Reshaping an antibody interface against a Citricoccus protein

The starting design is an antibody Fv, a paired VH and VL, modelled against a cytoplasmic protein from Citricoccus. All structures here are computed, and changes in binding are judged by prediction rather than at the bench.

The target, which may be one domain of the protein: MSQDPTETDGDLYATIFENEKVRVLEYRDTPGTRTHKHHHGDSLMVTLSDFQREITVAGSTRPVPLAANQVQWLPAQDHVGHNVGTTDTHVLFVELK

The starting design: VH: QVQLVQSGAEVKKPGASVKVSCKASGYTSTFIAIHWVRQAPGQGLEWIGKIMPYYDKTHFNQKFEDRATLTVDRSTSTVYMELSSLRSEDTAVYYCAKRSLTQFGYWGQGTTVTVSS VL: DIQMTQSPSSLSASVGDRVTITCRTSGNIDDALAWYQQKPGKAPKLLIYNADNLEDAVPSRFSGSGSGTDYTLTISSLQPEDFATYYCQHLFSEPYTFGGGTKVEIK

Predicted structure:
């Protein structure tokens, strides 16, 4: 199992809130940024910017273009993220404990 | 085109402090994180720590926690690394670096700090 | 802390030689490994990211391989401009430690 994103990509991910029920991670990057492979638990992903990313899961890469102010369920997974667009990525992950 | 431009060489006595600056040049003034790495003469590279200006967070290699301080001036897009209680073994070239992809693809030109009595 | 053992510490080679440099880690770093080239008086230059991905504009004679705790940088046919010191680094967890370096010298 891959390591926590605050360990693998601690210059991009920050814990901004945590209690017994949730941990909220804030993620920011700039065009061209690529993460290491890391593990997300089940979470709500809340977009705060428009972006175009590619997400790689188990060697398969797919495009993820999203607009700001969207909420999506992210099931637990290991992935690599890559900002392939022209705008910054800004996302919150509300992880369920 | 993003470049990291560092302040000039410093000569210090043991026990003094040094403050090295690192300014992003170009149109991107936003710092997600800036890392600092040093290299003593004839030696390898050593990660000192990082600053994440949006979160007012700094993390250090434990070796430097007691003596290193990282700060940012957002208005000038400049990060500062201060190392106090200098010793002769702190003589090194100090680099700032930034992630371009997964690893450090942008590096400052380096700042030579010489500590001698 | 994850320790990086890089070998050899130095080697002598001729133009055209195949050169391999290894980096062994004290724990699994899940391919979070970079290779850098550094020439005297210059900042390090990123060659390889994520263990086996070539940085843009880096010649194809450079390649990275390995997984887990064992990683290799290969230069398939050494050129005059490749005489330099090479470093591995992990970015799996802080502190982001570097290998001790491999100085590649002309024979």
């Amino acid at each position: 199992m891959s390591q926590d994103p605050t360990e693998t990509d601690g210059d991009l991910y920050a814990t901004i809130f945590e209690n017994e029920k949730v941990r909220v991670l804030e993620y920011r990057d700039t065009p061209g940024t690529r993460t290491h492979k890391h593990h997300h638990g089940d979470s709500l992903m809340v977009t705060l910017s428009d972006f175009q990313r590619e997400i790689t899961v188990a060697g398969s890469t797919r495009p993820v273009p999203l607009a700001a102010n969207q909420v999506q369920w992210l099931p637990a997974q290991d992935h690599v993220g890559h900002n392939v667009g022209t705008t910054d990525t800004h996302v919150l992950f509300v992880e369920l404990k | 085109q993003v470049q990291l431009v560092q302040s000039g060489a410093e000569v210090k006595k043991p026990g003094a402090s040094v403050k090295v600056s690192c300014k992003a040049s170009g149109y991107t003034s936003t710092f997600i994180a800036i890392h600092w790495v040093r290299q003593a003469p004839g030696q390898g590279l050593e990660w000192i720590g990082k600053i994440m200006p949006y979160y007012d967070k700094t993390h250090f290699n434990q070796k430097f926690e007691d003596r290193a301080t990282l700060t940012v001036d957002r208005s000038t897009s400049t990060v500062y690394m201060e190392l106090s209680s200098l010793r002769s073994e702190d003589t090194a070239v100090y680099y700032c670096a930034k992630r371009s992809l997964t690893q450090f693809g942008y590096w400052g030109q380096g700042t030579t700090v010489t500590v001698s009595s | 802390d994850i320790q990086m053992t890089q070998s050899p510490s130095s080697l002598s080679a001729s133009v055209g030689d195949r050169v391999t440099i290894t980096c062994r880690t004290s724990g699994n770093i899940d391919d979070a490994l970079a290779w850098y080239q550094q020439k005297p008086g210059k900042a390090p230059k990123l060659l390889i990211y994520n263990a086996d991905n070539l940085e843009d504009a880096v010649p194809s004679r450079f390649s990275g391989s390995g997984s887990g705790t064992d990683y290799t940088l290969t230069i398939s046919s050494l050129q005059p401009e490749d005489f330099a010191t090479y470093y591995c680094q992990h970015l799996f967890s802080e502190p982001y430690t570097f290998g001790g370096g491999t100085k590649v010298e002309i024979k």

Numbering runs sequentially along each chain rather than following an antibody scheme. VH gathers around the target's acidic loop: A33, H35 and M52 sit against target D11, while VH R99 forms salt bridges with target D9 and D11. Nearby, VH I32, Y54, Y55 and K57 reach the target's strands. VL D30 and F92 meet the target's N-terminal stretch, and both chains touch target H36. Each mutant is built from and compared with the parent, meaning the best design so far.

VH K57D + VL S93R gives a loss in predicted affinity. In the parent, VH K57 hydrogen-bonds to the backbone of target T15, and VL S93 grazes target E7. Aspartate is shorter than lysine and cannot donate that bond, which may matter, but the mutant's placement is too uncertain to blame either mutation.

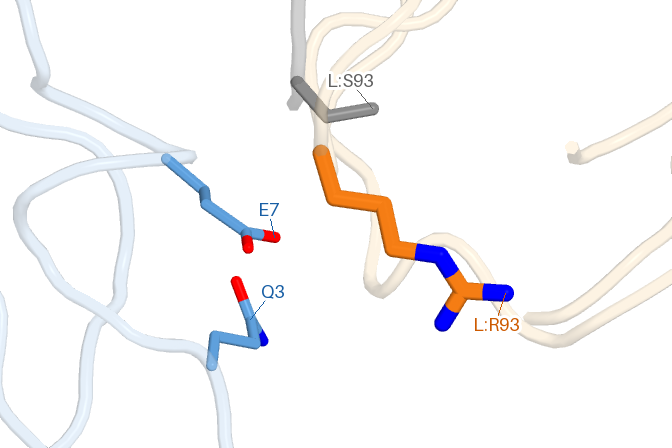
VL S93R beside target Q3 and E7, with the old side chain in gray, the new one in orange and target residues in blue. In every panel, a dashed line is a polar contact in that particular model; a bond that most other predictions lack is treated as absent in the text.

With VH H35Y + VL E94N, modelled binding drops. VH H35 rests against target D11 and hydrogen-bonds to it, whereas VL E94 has no consistent partner. A bulkier tyrosine could crowd the target's aspartate, though no dependable structure of the mutant complex emerges to check this.

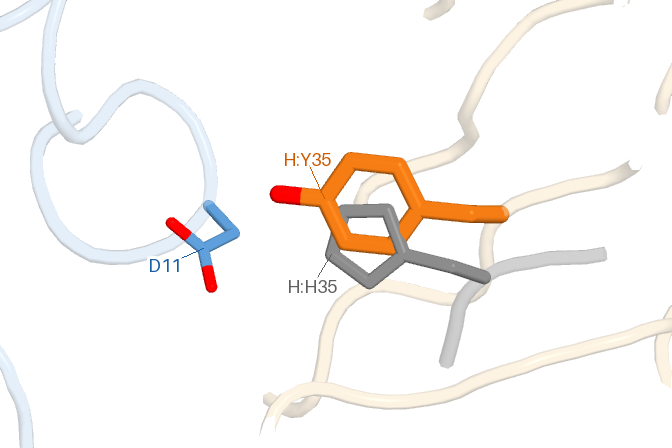
VH H35Y beside target D11.

VH R99M + VL F92L is predicted to underperform the parent. Besides its salt bridges, VH R99 leans on target L12 and bonds to the backbone of target R34, while VL F92 lies against target Q3. Methionine gives up the charge that suits the acidic loop, and leucine gives up an aromatic ring. Where either settles is unresolved.

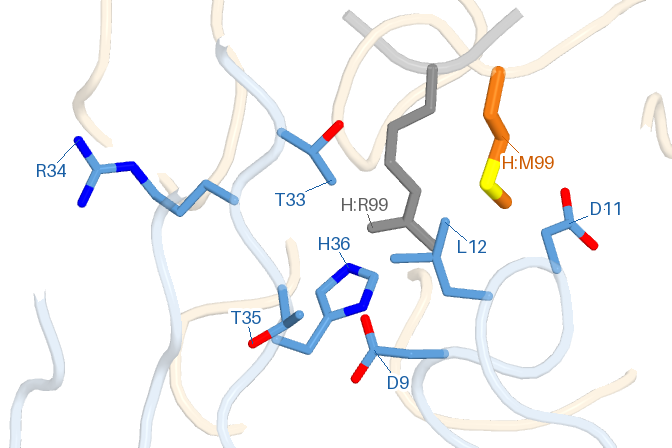
VH R99M among target D9, D11, L12 and R34.

For VL D30Y + VL E94I, the result is lower predicted affinity. VL D30 has a hydrogen bond to target S2 and a salt bridge to target K37, and neutral tyrosine cannot replace the charge pairing. That is a plausible cost, but the mutant has no trustworthy pose and the isoleucine may contribute.

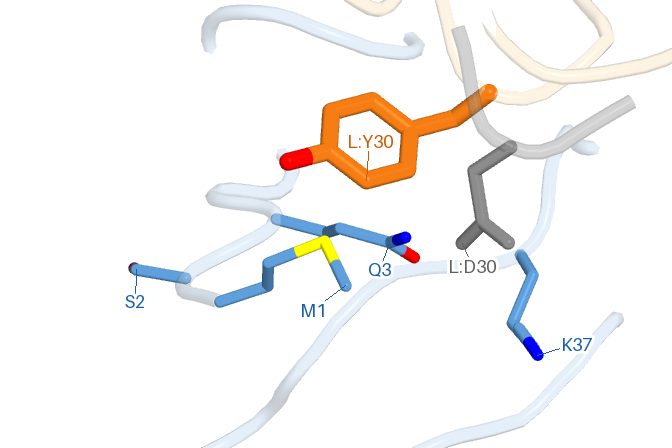
VL D30Y near target S2, Q3 and K37.

Trying VH I32L + VH Y55R weakens computed binding. VH I32 fits against target L12, R28 and D29, and VH Y55 covers target A14 and E26. Arginine might seem a good partner for that glutamate, but the prediction cannot place this mutant reliably. The original side-chain shapes may simply fit the surface better.

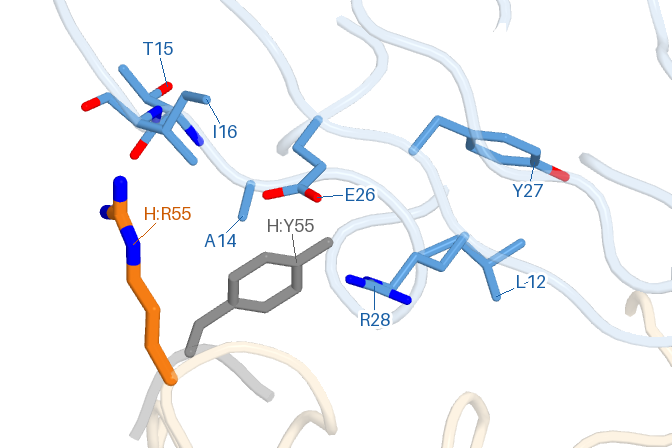
VH Y55R, laid onto the parent's pose, near target A14, E26 and R28.

VH L101E is predicted to outperform the parent by a wide margin. The leucine, in CDR-H3, only skims target G32, T33, R34 and H82. Glutamate forms a salt bridge with target R34, and their backbones hydrogen-bond as well. Giving the arginine an opposite charge appears to far outweigh a lost contact between VH T102 and target T35. This mutant becomes the parent.

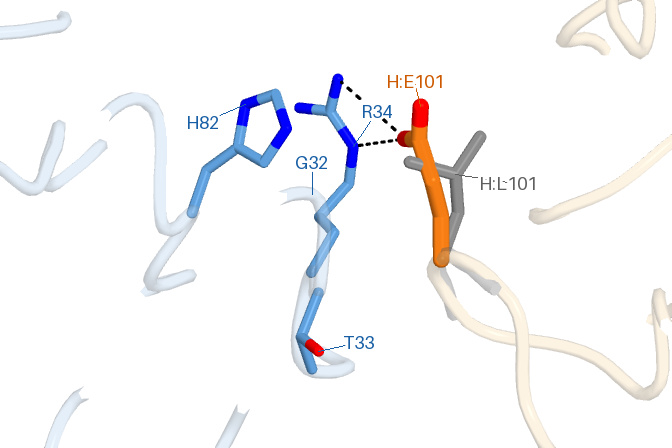
VH L101E beside target G32, T33, R34 and H82.

VL N50Y + VL L91Y leaves predicted affinity about level. VL Y50 lies against target H36, which the asparagine only brushed, while VL Y91 loses the leucine's faint touch on that histidine and still just grazes target T8. Nearby VH contacts shift too. The extra aromatic bulk seems to rearrange the interface without improving it, so the parent stays.

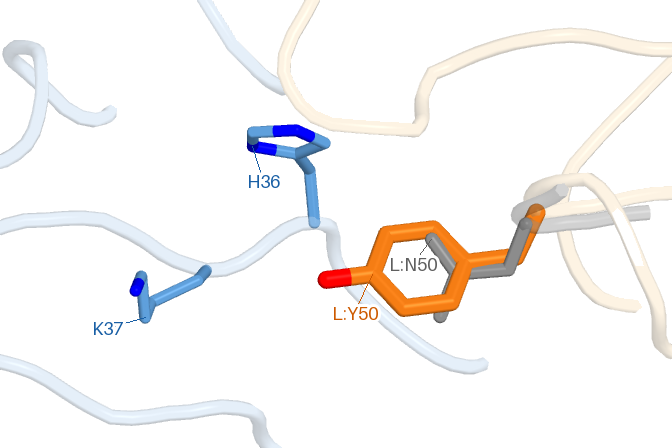
VL N50Y near target H36 and K37.

With VH R99P, modelled binding falls steeply. Proline can supply neither the arginine's salt bridges to target D9 and D11 nor its hydrogen bond to the target R34 backbone. Its rigid ring may also distort CDR-H3, although the mutant complex is too uncertain to show that.

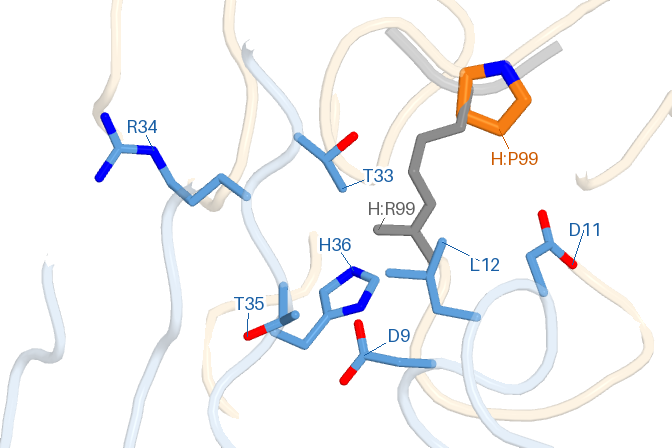
VH R99P among target D9, D11, L12 and R34.

VH K50R + VL L91D beats the parent in predicted binding. VH R50 keeps the lysine's hydrogen bond to the target G10 backbone and also reaches target D11. VL D91 replaces a glancing contact with snug, hydrogen-bonded contact to target H36. Tyrosine at this position made no such bonds, suggesting that a small polar acceptor suits the histidine. The gain cannot be divided between the mutations, and both are carried forward.

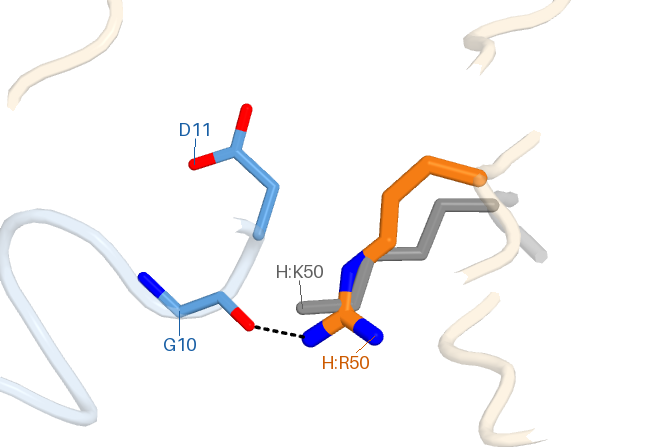
VH K50R beside target G10 and D11.

VH E101L costs predicted affinity. Restoring leucine removes the salt bridge and backbone hydrogen bond with target R34, leaving only light touches. This reversal supports the value of the glutamate in the newer parent too.

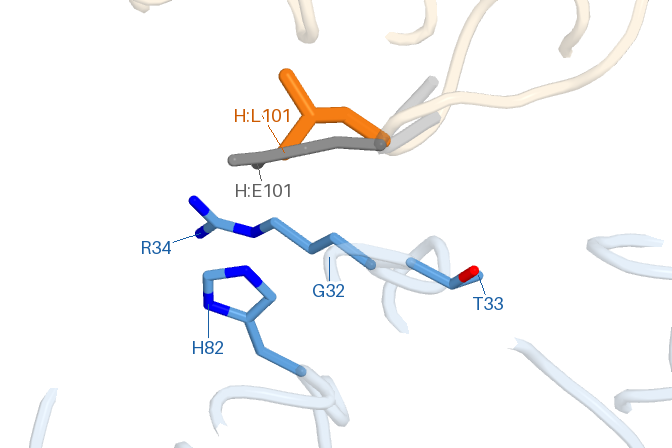
VH E101L beside target G32, T33, R34 and H82.

On trying VL F92Y + VL E94R, computed binding rises. VL F92 only grazes target E7 and T8 in this parent, whereas tyrosine settles against target Q3. VL E94 hovers near target G10 and D11, an acid facing an acidic patch. Arginine instead forms a salt bridge with target E7, bonds to it through its own backbone, and also bonds to the target T6 backbone. Meanwhile, VH R50 trades its hydrogen bond to target G10 for a salt bridge with target D11. Better charge matching is a likely explanation, though the tyrosine may share the credit. Both mutations join the parent.

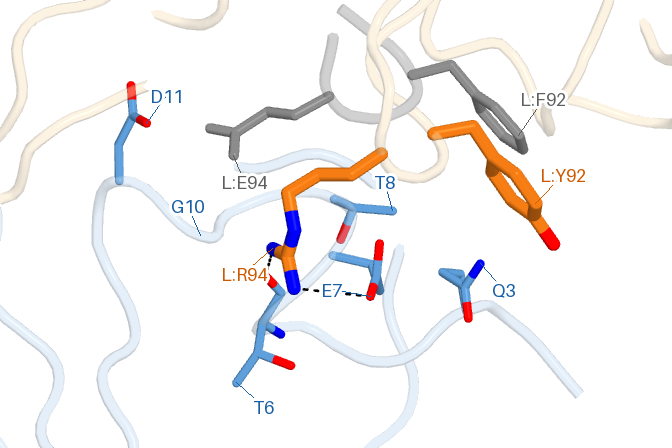
VL F92Y + VL E94R near target Q3, T6, E7 and D11.

VL Y49F is predicted to roughly match the parent. Either ring at this framework position makes only marginal contact with target R34, so the hydroxyl seems to matter little. The mutation is not kept.

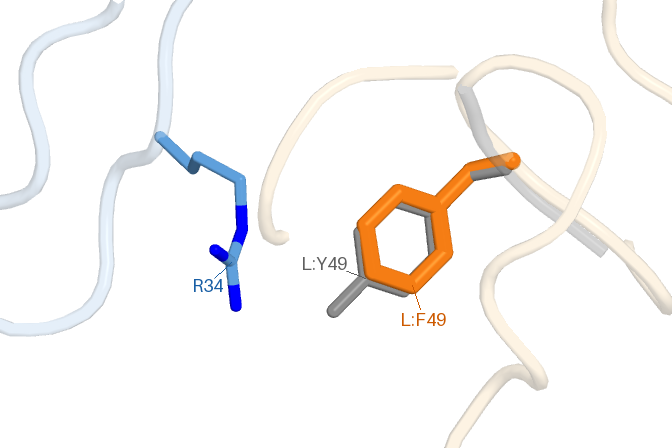
VL Y49F near target R34.

VH K57I + VH E101H brings a decline in predicted affinity. Isoleucine loses the bond to the target T15 backbone and merely brushes target A14. Histidine keeps the backbone pairing with target R34 and adds a hydrogen bond to target G32, but the salt bridge is gone. VH Y54 also lets go of target R28. The new contacts apparently cannot cover these combined losses.

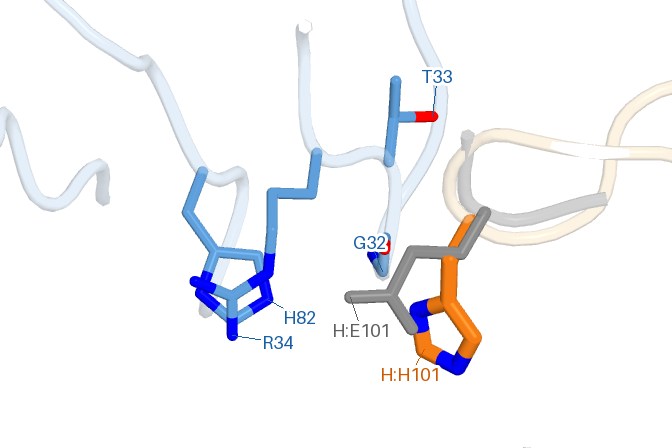
VH E101H beside target G32, T33, R34 and H82.

With VH R99L, modelled binding drops. Leucine rests against target D11 but gives up the arginine's salt bridge to target D9 and its contacts with target L12 and R34. VH E101 also loses its salt bridge to target R34, hinting that VH R99 helps position the rest of its loop.

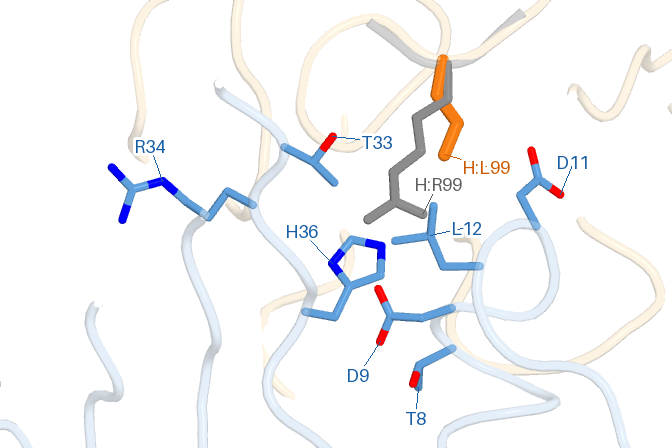
VH R99L among target D9, D11, L12 and R34.

VL D30S + VL Y92F is predicted to fall far behind the parent. Serine loses the links to target S2 and K37 and scarcely reaches target M1. Phenylalanine still lies against target Q3, but contacts loosen elsewhere, including the backbone hydrogen bond from VL R94 to target E7. The missing acid is the more obvious suspect, though the missing hydroxyl cannot be excluded.

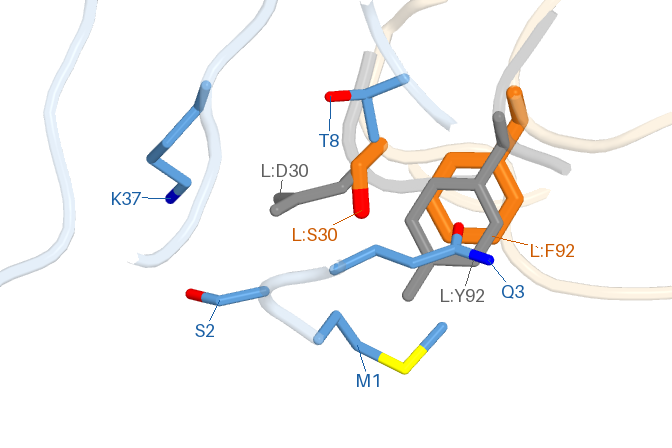
VL D30S + VL Y92F near target M1, S2, Q3 and K37.

The best design overall carries VH K50R + VH L101E + VL L91D + VL F92Y + VL E94R. Its interface is confidently modelled, and its predicted binding is far better than that of the starting design.

The final design: VH: QVQLVQSGAEVKKPGASVKVSCKASGYTSTFIAIHWVRQAPGQGLEWIGRIMPYYDKTHFNQKFEDRATLTVDRSTSTVYMELSSLRSEDTAVYYCAKRSETQFGYWGQGTTVTVSS VL: DIQMTQSPSSLSASVGDRVTITCRTSGNIDDALAWYQQKPGKAPKLLIYNADNLEDAVPSRFSGSGSGTDYTLTISSLQPEDFATYYCQHDYSRPYTFGGGTKVEIK

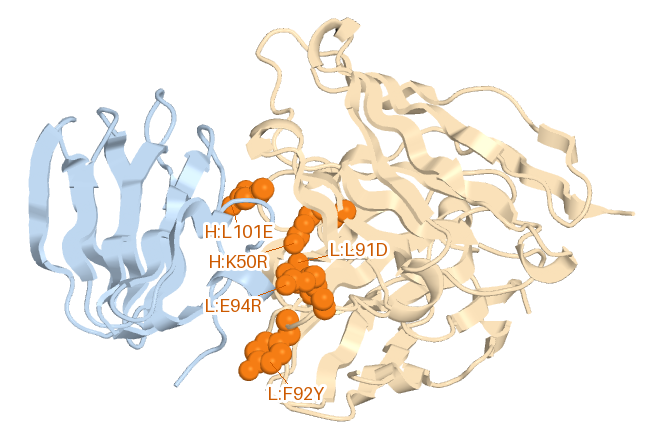
The final complex, with the target in pale blue, the binder in pale orange and side chains that differ from the start as orange spheres.

For this target, the predictions favor matching charge patch by patch. The acidic stretch takes arginines: VL R94 for target E7, VH R99 for target D9 and VH R50 for target D11. The loop from target R34 to K37 takes acids: VH E101 for target R34, VL D91 as a hydrogen-bond partner for target H36, and VL D30 for target K37. Single mutations support VH R99 and E101 directly, while the evidence for the others comes from pairs.

Around those anchors, the favored design keeps VH H35 on target D11, VH Y54 and Y55 on the strands, VH K57 bonded to the target T15 backbone, and VL Y92 against target Q3. Extra aromatic bulk near target H36 brings no clear predicted benefit. The changes to avoid are those that put a hydrophobic or neutral side chain where a salt bridge belongs, especially proline at VH 99.